Swaps in a minibinder against a YlxR family protein

The target was a YlxR family protein from the Terrabacteria group.

Target sequence: MSAGRKTHGRTCIACRQVADKPELVRVVRAVDGFIHIDPSGKVNGRGAYVHPRQQCFDAAIRRRRFDHALKVRLQEDDTDKLLKDFERLKNVIEFDAHKEGDSS

Starting minibinder: GKPLSHRDQFRLPMWEFKTTILADRRAHFRRQRGSMSPGDRRAQEANLRNYGRDLDKEEAYLRRQMAAAAAA

Computed backbone of the complex, before any changes:
Amino acid sequence: MSAGRKTHGRTCIACRQVADKPELVRVVRAVDGFIHIDPSGKVNGRGAYVHPRQQCFDAAIRRRRFDHALKVRLQEDDTDKLLKDFERLKNVIEFDAHKEGDSS
Amino acid sequence: GKPLSHRDQFRLPMWEFKTTILADRRAHFRRQRGSMSPGDRRAQEANLRNYGRDLDKEEAYLRRQMAAAAAA
């Protein structure tokens, strides 16, 4: 084990697996109570990390993992908003991944 | 005339996503600020302002790149 090198593992609240790279997206409960996706990481508030894939977002909502992690009971409007915004984010992430892997 | 660079092509949809989030954040804060402590209100105002300033800088950069590409 390299004692001087840090891994930046974060645990997905849905699947409980550790990810080594910024494979996770932050969902935040801001100080004004708004629950939203935070791609900047700079929003003040309690955060939770989840893989940006449908399976993990759906599981986190179904099992109330955001409720536990954010110390709040998500309402249907909160979850609808998160899923809608997640769909947009997923498309952006997949666009960037394709460019990195295939562009010449 | 050239399209935007590959890097700038990614920055545009991410900028649009963040702009949508900022609009939603501002709307929610407007509804809630009357019930917030002065300290929390001030902190949220500063965070929203900084977020918006970063997006304004990104918009200006992208507009310059689009104008240069159109002129080429």
């Amino acid at each position: 084990m390299s004692a001087g090198r840090k891994t930046h593992g974060r645990t997905c609240i849905a699947c409980r697996q550790v990810a080594d790279k910024p494979e996770l997206v932050r969902v935040v409960r801001a100080v004004d109570g708004f629950i939203h996706i935070d791609p900047s990481g700079k929003v003040n508030g309690r955060g939770a990390y989840v893989h940006p894939r449908q399976q993990c977002f759906d599981a986190a909502i179904r099992r109330r993992r955001f409720d536990h992690a954010l110390k709040v009971r998500l309402q249907e409007d909160d979850t609808d908003k998160l899923l809608k915004d997640f769909e947009r984010l997923k498309n952006v992430i997949e666009f960037d991944a394709h460019k990195e892997g295939d562009s010449s | 005339g050239k399209p935007l660079s590959h890097r700038d092509q990614f920055r545009l949809p991410m900028w649009e996503f963040k702009t949508t989030i900022l609009a939603d954040r501002r709307a929610h804060f407007r509804r809630q600020r009357g019930s917030m402590s002065p300290g929390d209100r001030r902190a949220q105002e500063a965070n929203l302002r900084n977020y918006g300033r970063d997006l304004d800088k990104e918009e200006a950069y992208l507009r310059r790149q689009m104008a240069a590409a159109a002129a080429a």

All structures and binding changes described here were computed, and none was measured in the lab.

1. With D24F, the predicted interaction with the target was essentially unaffected, so the starting design remained the reference. In the binder's first helix, D24 had lain against target F34 and formed a salt bridge with target K81, close to the like charge of target D85. Phenylalanine kept only the F34 contact. Losing the attraction and the repulsion together may have evened out.

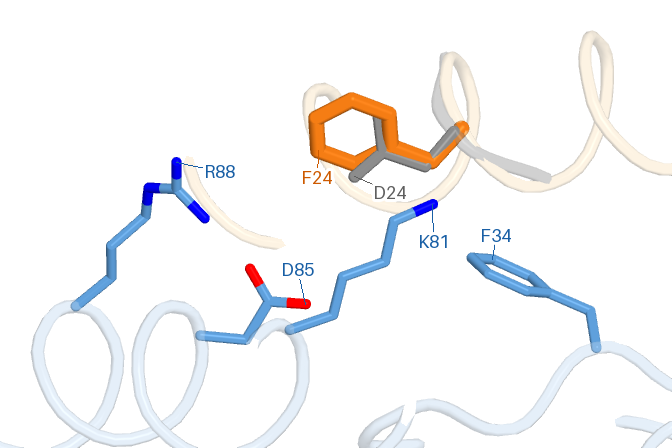
D24F near target F34, K81, D85 and R88, with the old side chain gray, the new one orange and the target's residues blue. Here and below, any dashes link polar atoms that lie close in one sampled model; the text goes by what most predictions agree on, which may be fewer bonds.

2. The binder with R25M/A43E was expected to bind more avidly than the reference, and replaced it. In the first helix, methionine kept arginine's contacts with target F34 and H36 and added target V43, plausibly because an uncharged chain suited that largely nonpolar patch. In the second helix, E43 reached target V31, where alanine had made no lasting contact. Binder N47 also gained a hydrogen bond to the backbone of target N44. Neither swap was tested alone.

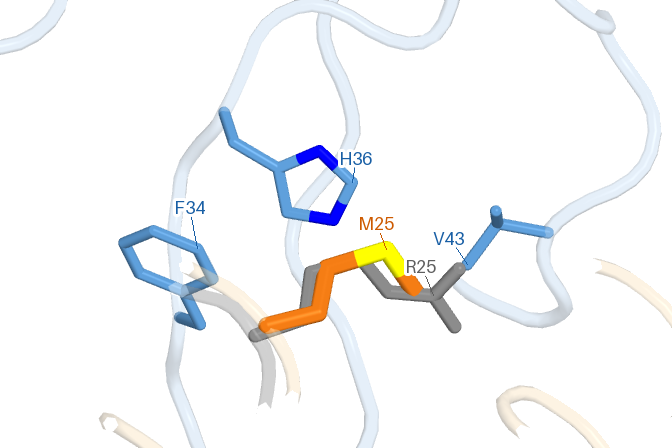
R25M with target F34, H36 and V43.

3. The modelled grip of the D54L variant neither tightened nor loosened, and the reference stood. D54, in the binder's second helix, had formed a salt bridge with target K42, whereas leucine found no steady partner. The bridge apparently contributed little, as is common for charge pairs exposed to water.

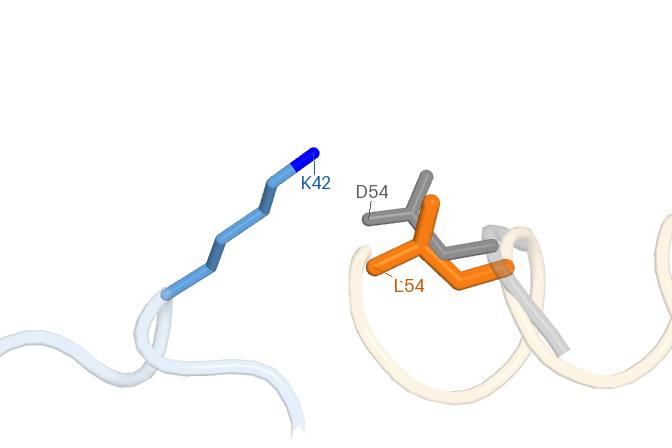
D54L with target K42.

4. Carrying D54E, the binder roughly matched the reference in predicted binding, and the swap was not kept. Glutamate preserved the negative charge, but the longer side chain did not hold the bridge to target K42. This again suggested that the pairing was dispensable.

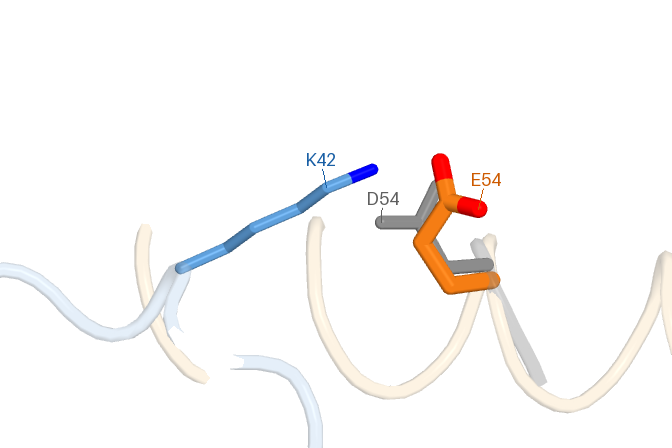
D54E with target K42.

5. The P13L variant, modelled with the target, was seemingly a stronger binder and became the reference. Proline in the first helix had touched target V92; leucine reached both V92 and F95. Binder H6 and F10 also gained contact with target F95, with H6 hydrogen bonding to its backbone. Binder Q9 lost a hydrogen bond to target K99, and binder I21 lost contact with target D85. Leucine probably covered the hydrophobic patch better, and removing proline may also have made the helix more regular.

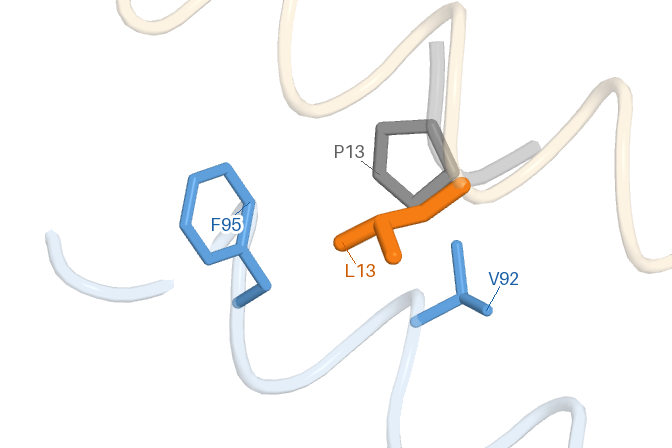
P13L with target V92 and F95.

6. Under Q44E/D54F, the predicted interaction was disfavoured, and both swaps were dropped. In the second helix, E44 kept glutamine's contacts with target V31 and D32 but brought a negative charge close to that aspartate. F54 rested against target K42 in place of the salt bridge, and binder H28 lost contact with target G33. Since earlier swaps at 54 had been tolerated, repulsion from target D32 was the likelier cause, though it was not isolated.

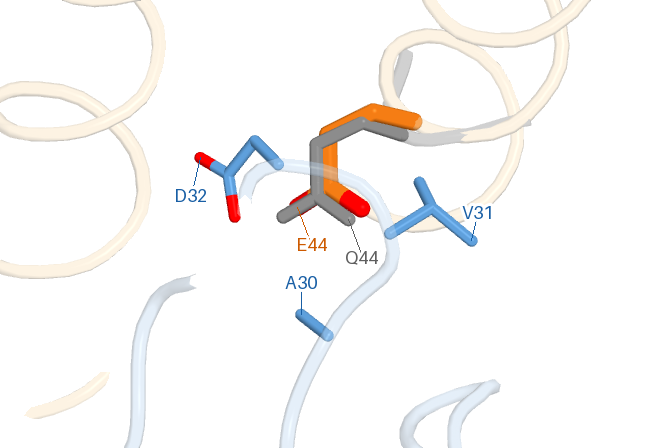
Q44E with target A30, V31 and D32.

7. The binder with D24F/N47Y was predicted to bind far less avidly than the reference, which stayed in place. F24 again kept only target F34. In the second helix, tyrosine lay against target K42 and V43 but gave up asparagine's backbone hydrogen bond to target N44. Binder M25 and Y51 both lost target V43, and binder F29 lost its backbone hydrogen bond to target D32. Binder R31 also came near the like charge of target K81. D24F alone had been neutral in the starting design, which pointed to the bulky ring at 47 disturbing the surrounding fit.

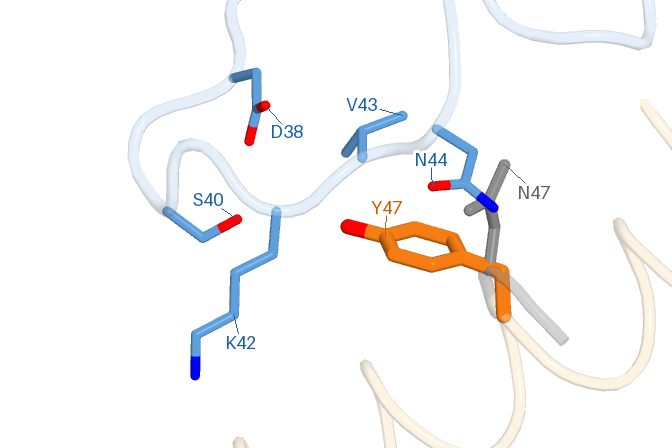
N47Y with target D38, S40, K42, V43 and N44.

8. With Q9M/E43D, the computed grip on the target stayed about the same, as did the reference. M9, in the first helix, met target F95 as glutamine had, and D43 met target V31 as glutamate had. Neither the greasier chain nor the shorter acid found a new partner.

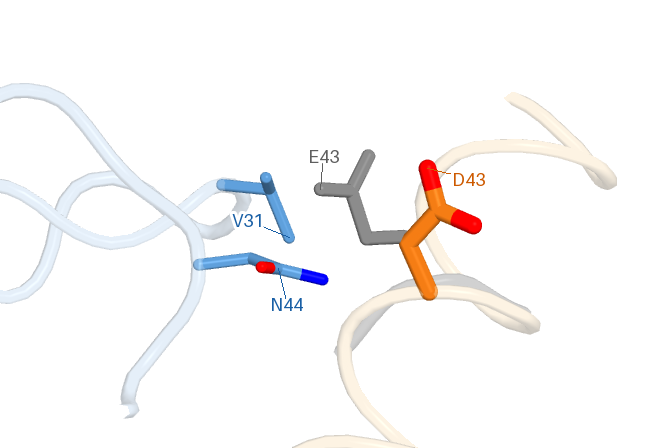
E43D with target V31 and N44.

9. Carrying D24A/N47F, the binder fell far short of the reference in predicted binding and was set aside. A24 kept target F34 but lost the K81 salt bridge. Like tyrosine, F47 touched target K42 and V43 and lost target N44. Binder M14, I21 and M25 lost contact with target P39, H36 and V43, respectively. A second large drop with an aromatic at 47 strengthened the suspicion against such rings, although position 24 had changed both times.

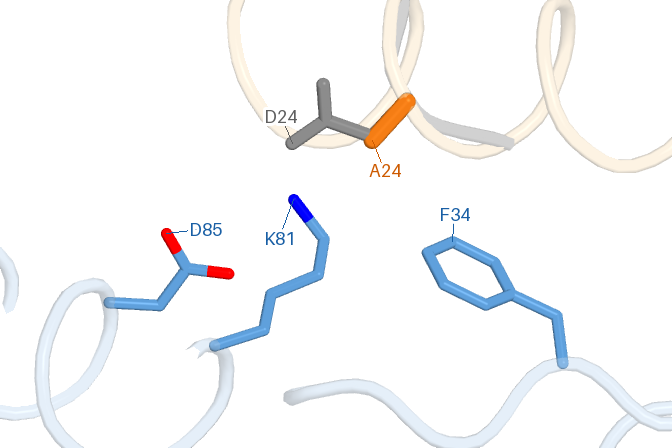
D24A with target F34, K81 and D85.

10. In the model, the H28A/M36A variant appeared to be a weaker binder, and it was not carried forward. H28, in the first helix, had hydrogen bonded to target D32 and lain along target D32, G33 and F34; alanine retained only F34. M36, in the binder's loop, had covered target V31 and D32, which alanine no longer steadily reached. Binder F29 also lost its backbone bond to target D32. Stripping contacts from this target loop probably explained the decline, but the swaps' shares could not be separated.

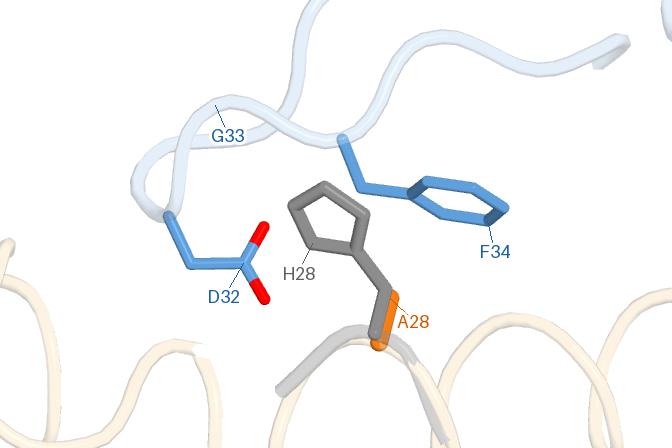
H28A with target D32, G33 and F34.

11. F10Y left the predicted interaction about as favourable as before, and the reference was retained. Tyrosine occupied the same first-helix site as phenylalanine, against target V92, F95 and D96. The ring seemed to do the work in both cases, with the added hydroxyl making no new hydrogen bond to the target.

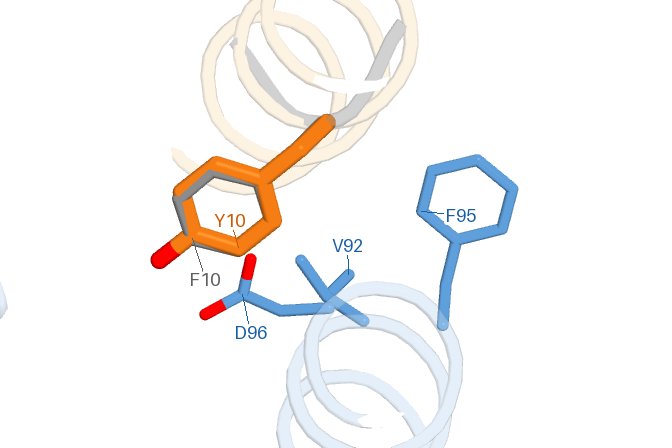
F10Y with target V92, F95 and D96.

12. The binder with Q9D was expected to bind about as avidly as the reference, so the swap was not adopted. Aspartate touched target F95 as glutamine had, while binder H6 gained a hydrogen bond to the backbone of target D96 and binder M14 lost target P39. With amide, methionine and acid all accepted, position 9 looked undemanding.

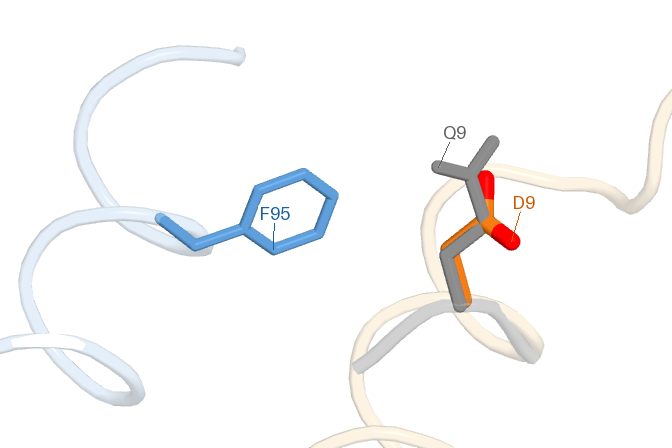
Q9D with target F95.

13. The predicted grip of the H6A variant was neither firmer nor looser, leaving the reference unchanged. Early in the first helix, histidine had contacted target F95 and H98 and hydrogen bonded to the F95 backbone. Alanine only grazed F95, and binder T20 lost its hydrogen bond to target R88. These contacts apparently carried little weight.

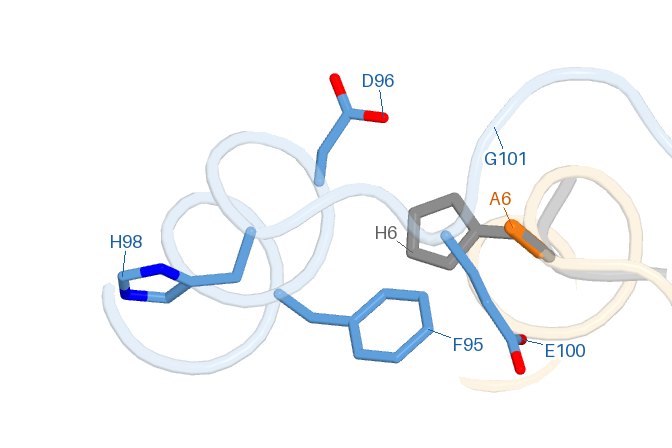
H6A with target F95, D96, H98, E100 and G101.

14. Carrying E43S, the binder was on a par with the reference in computed binding and did not displace it. Serine still touched target V31, and binder N47 gained another hydrogen bond to target N44. Neither charge nor length seemed necessary at binder position 43, hinting that R25M had supplied more of the gain in variant 2.

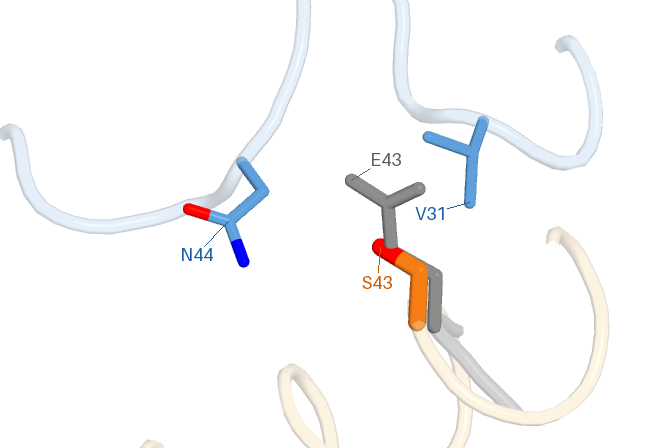
E43S with target V31 and N44.

15. Modelled in the complex, the H6N variant seemed no different as a binder, and the reference held. Asparagine gave up histidine's contacts with target F95 and H98 and settled against target K99 instead. Together with H6A, this suggested that position 6 was peripheral to the interface.

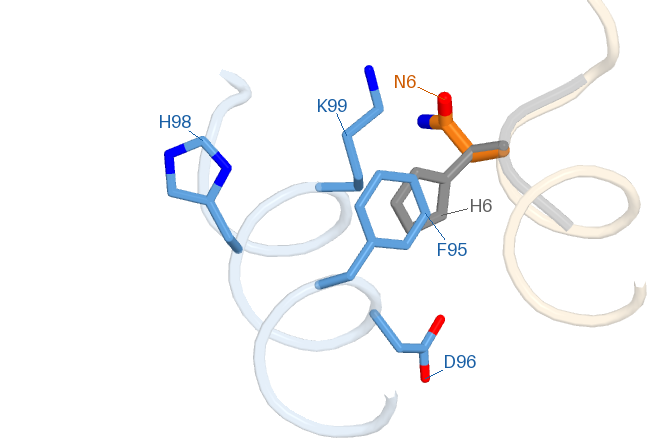
H6N with target F95, D96, H98 and K99.

16. Under N47P, interaction with the target was predicted to be disfavoured, and the swap was discarded. Proline kept target V43 but lost target N44, including the backbone hydrogen bond. Binder D54 lost its bridge to target K42, and binder M14 lost target P39. This lone swap showed that position 47 mattered in the model. All its replacements had forfeited the same hydrogen bond, a plausible shared cause, though proline may also have strained the second helix.

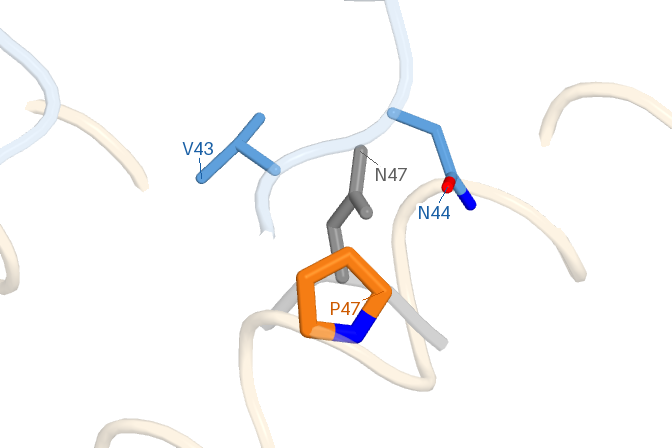
N47P with target V43 and N44.

The best design was variant 5, which carried P13L/R25M/A43E. Its predicted binding was far better than that of the starting design, and its interface was modelled with confidence.

Final sequence: GKPLSHRDQFRLLMWEFKTTILADMRAHFRRQRGSMSPGDRREQEANLRNYGRDLDKEEAYLRRQMAAAAAA

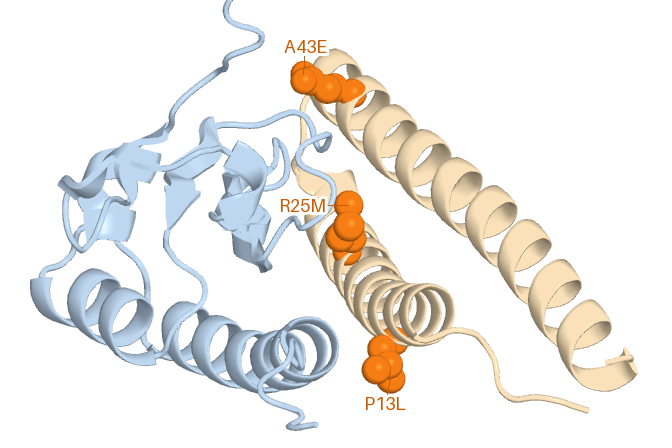
The whole final complex, with the target pale blue, the binder pale orange and the side chains that differ from the start as orange spheres.

The predictions favoured a first helix with a continuous nonpolar face. Binder F10, L13 and M14 covered the target helix around L89, V92 and F95, with leucine preferred to proline at 13 and either aromatic accepted at 10. Binder F17 lay among target I37, P39, D85, R88 and L89, although neither it nor M14 was varied. Further along, an uncharged methionine at binder position 25 appeared to suit target F34, H36 and V43.

The target's loops seemed to call for more exact chemistry. The models favoured asparagine at binder position 47, bonded to the backbone of target N44, and keeping binder H28 and M36 together around target V31 and D32, with neutral Q44 alongside. They argued against proline at 47 and against trimming 28 and 36 together. With less certainty, they also argued against aromatic rings at 47 and an acid at 44. Binder positions 6, 9 and 43 tolerated varied side chains, and the salt bridges from binder D24 and D54 could each be lost with little predicted cost.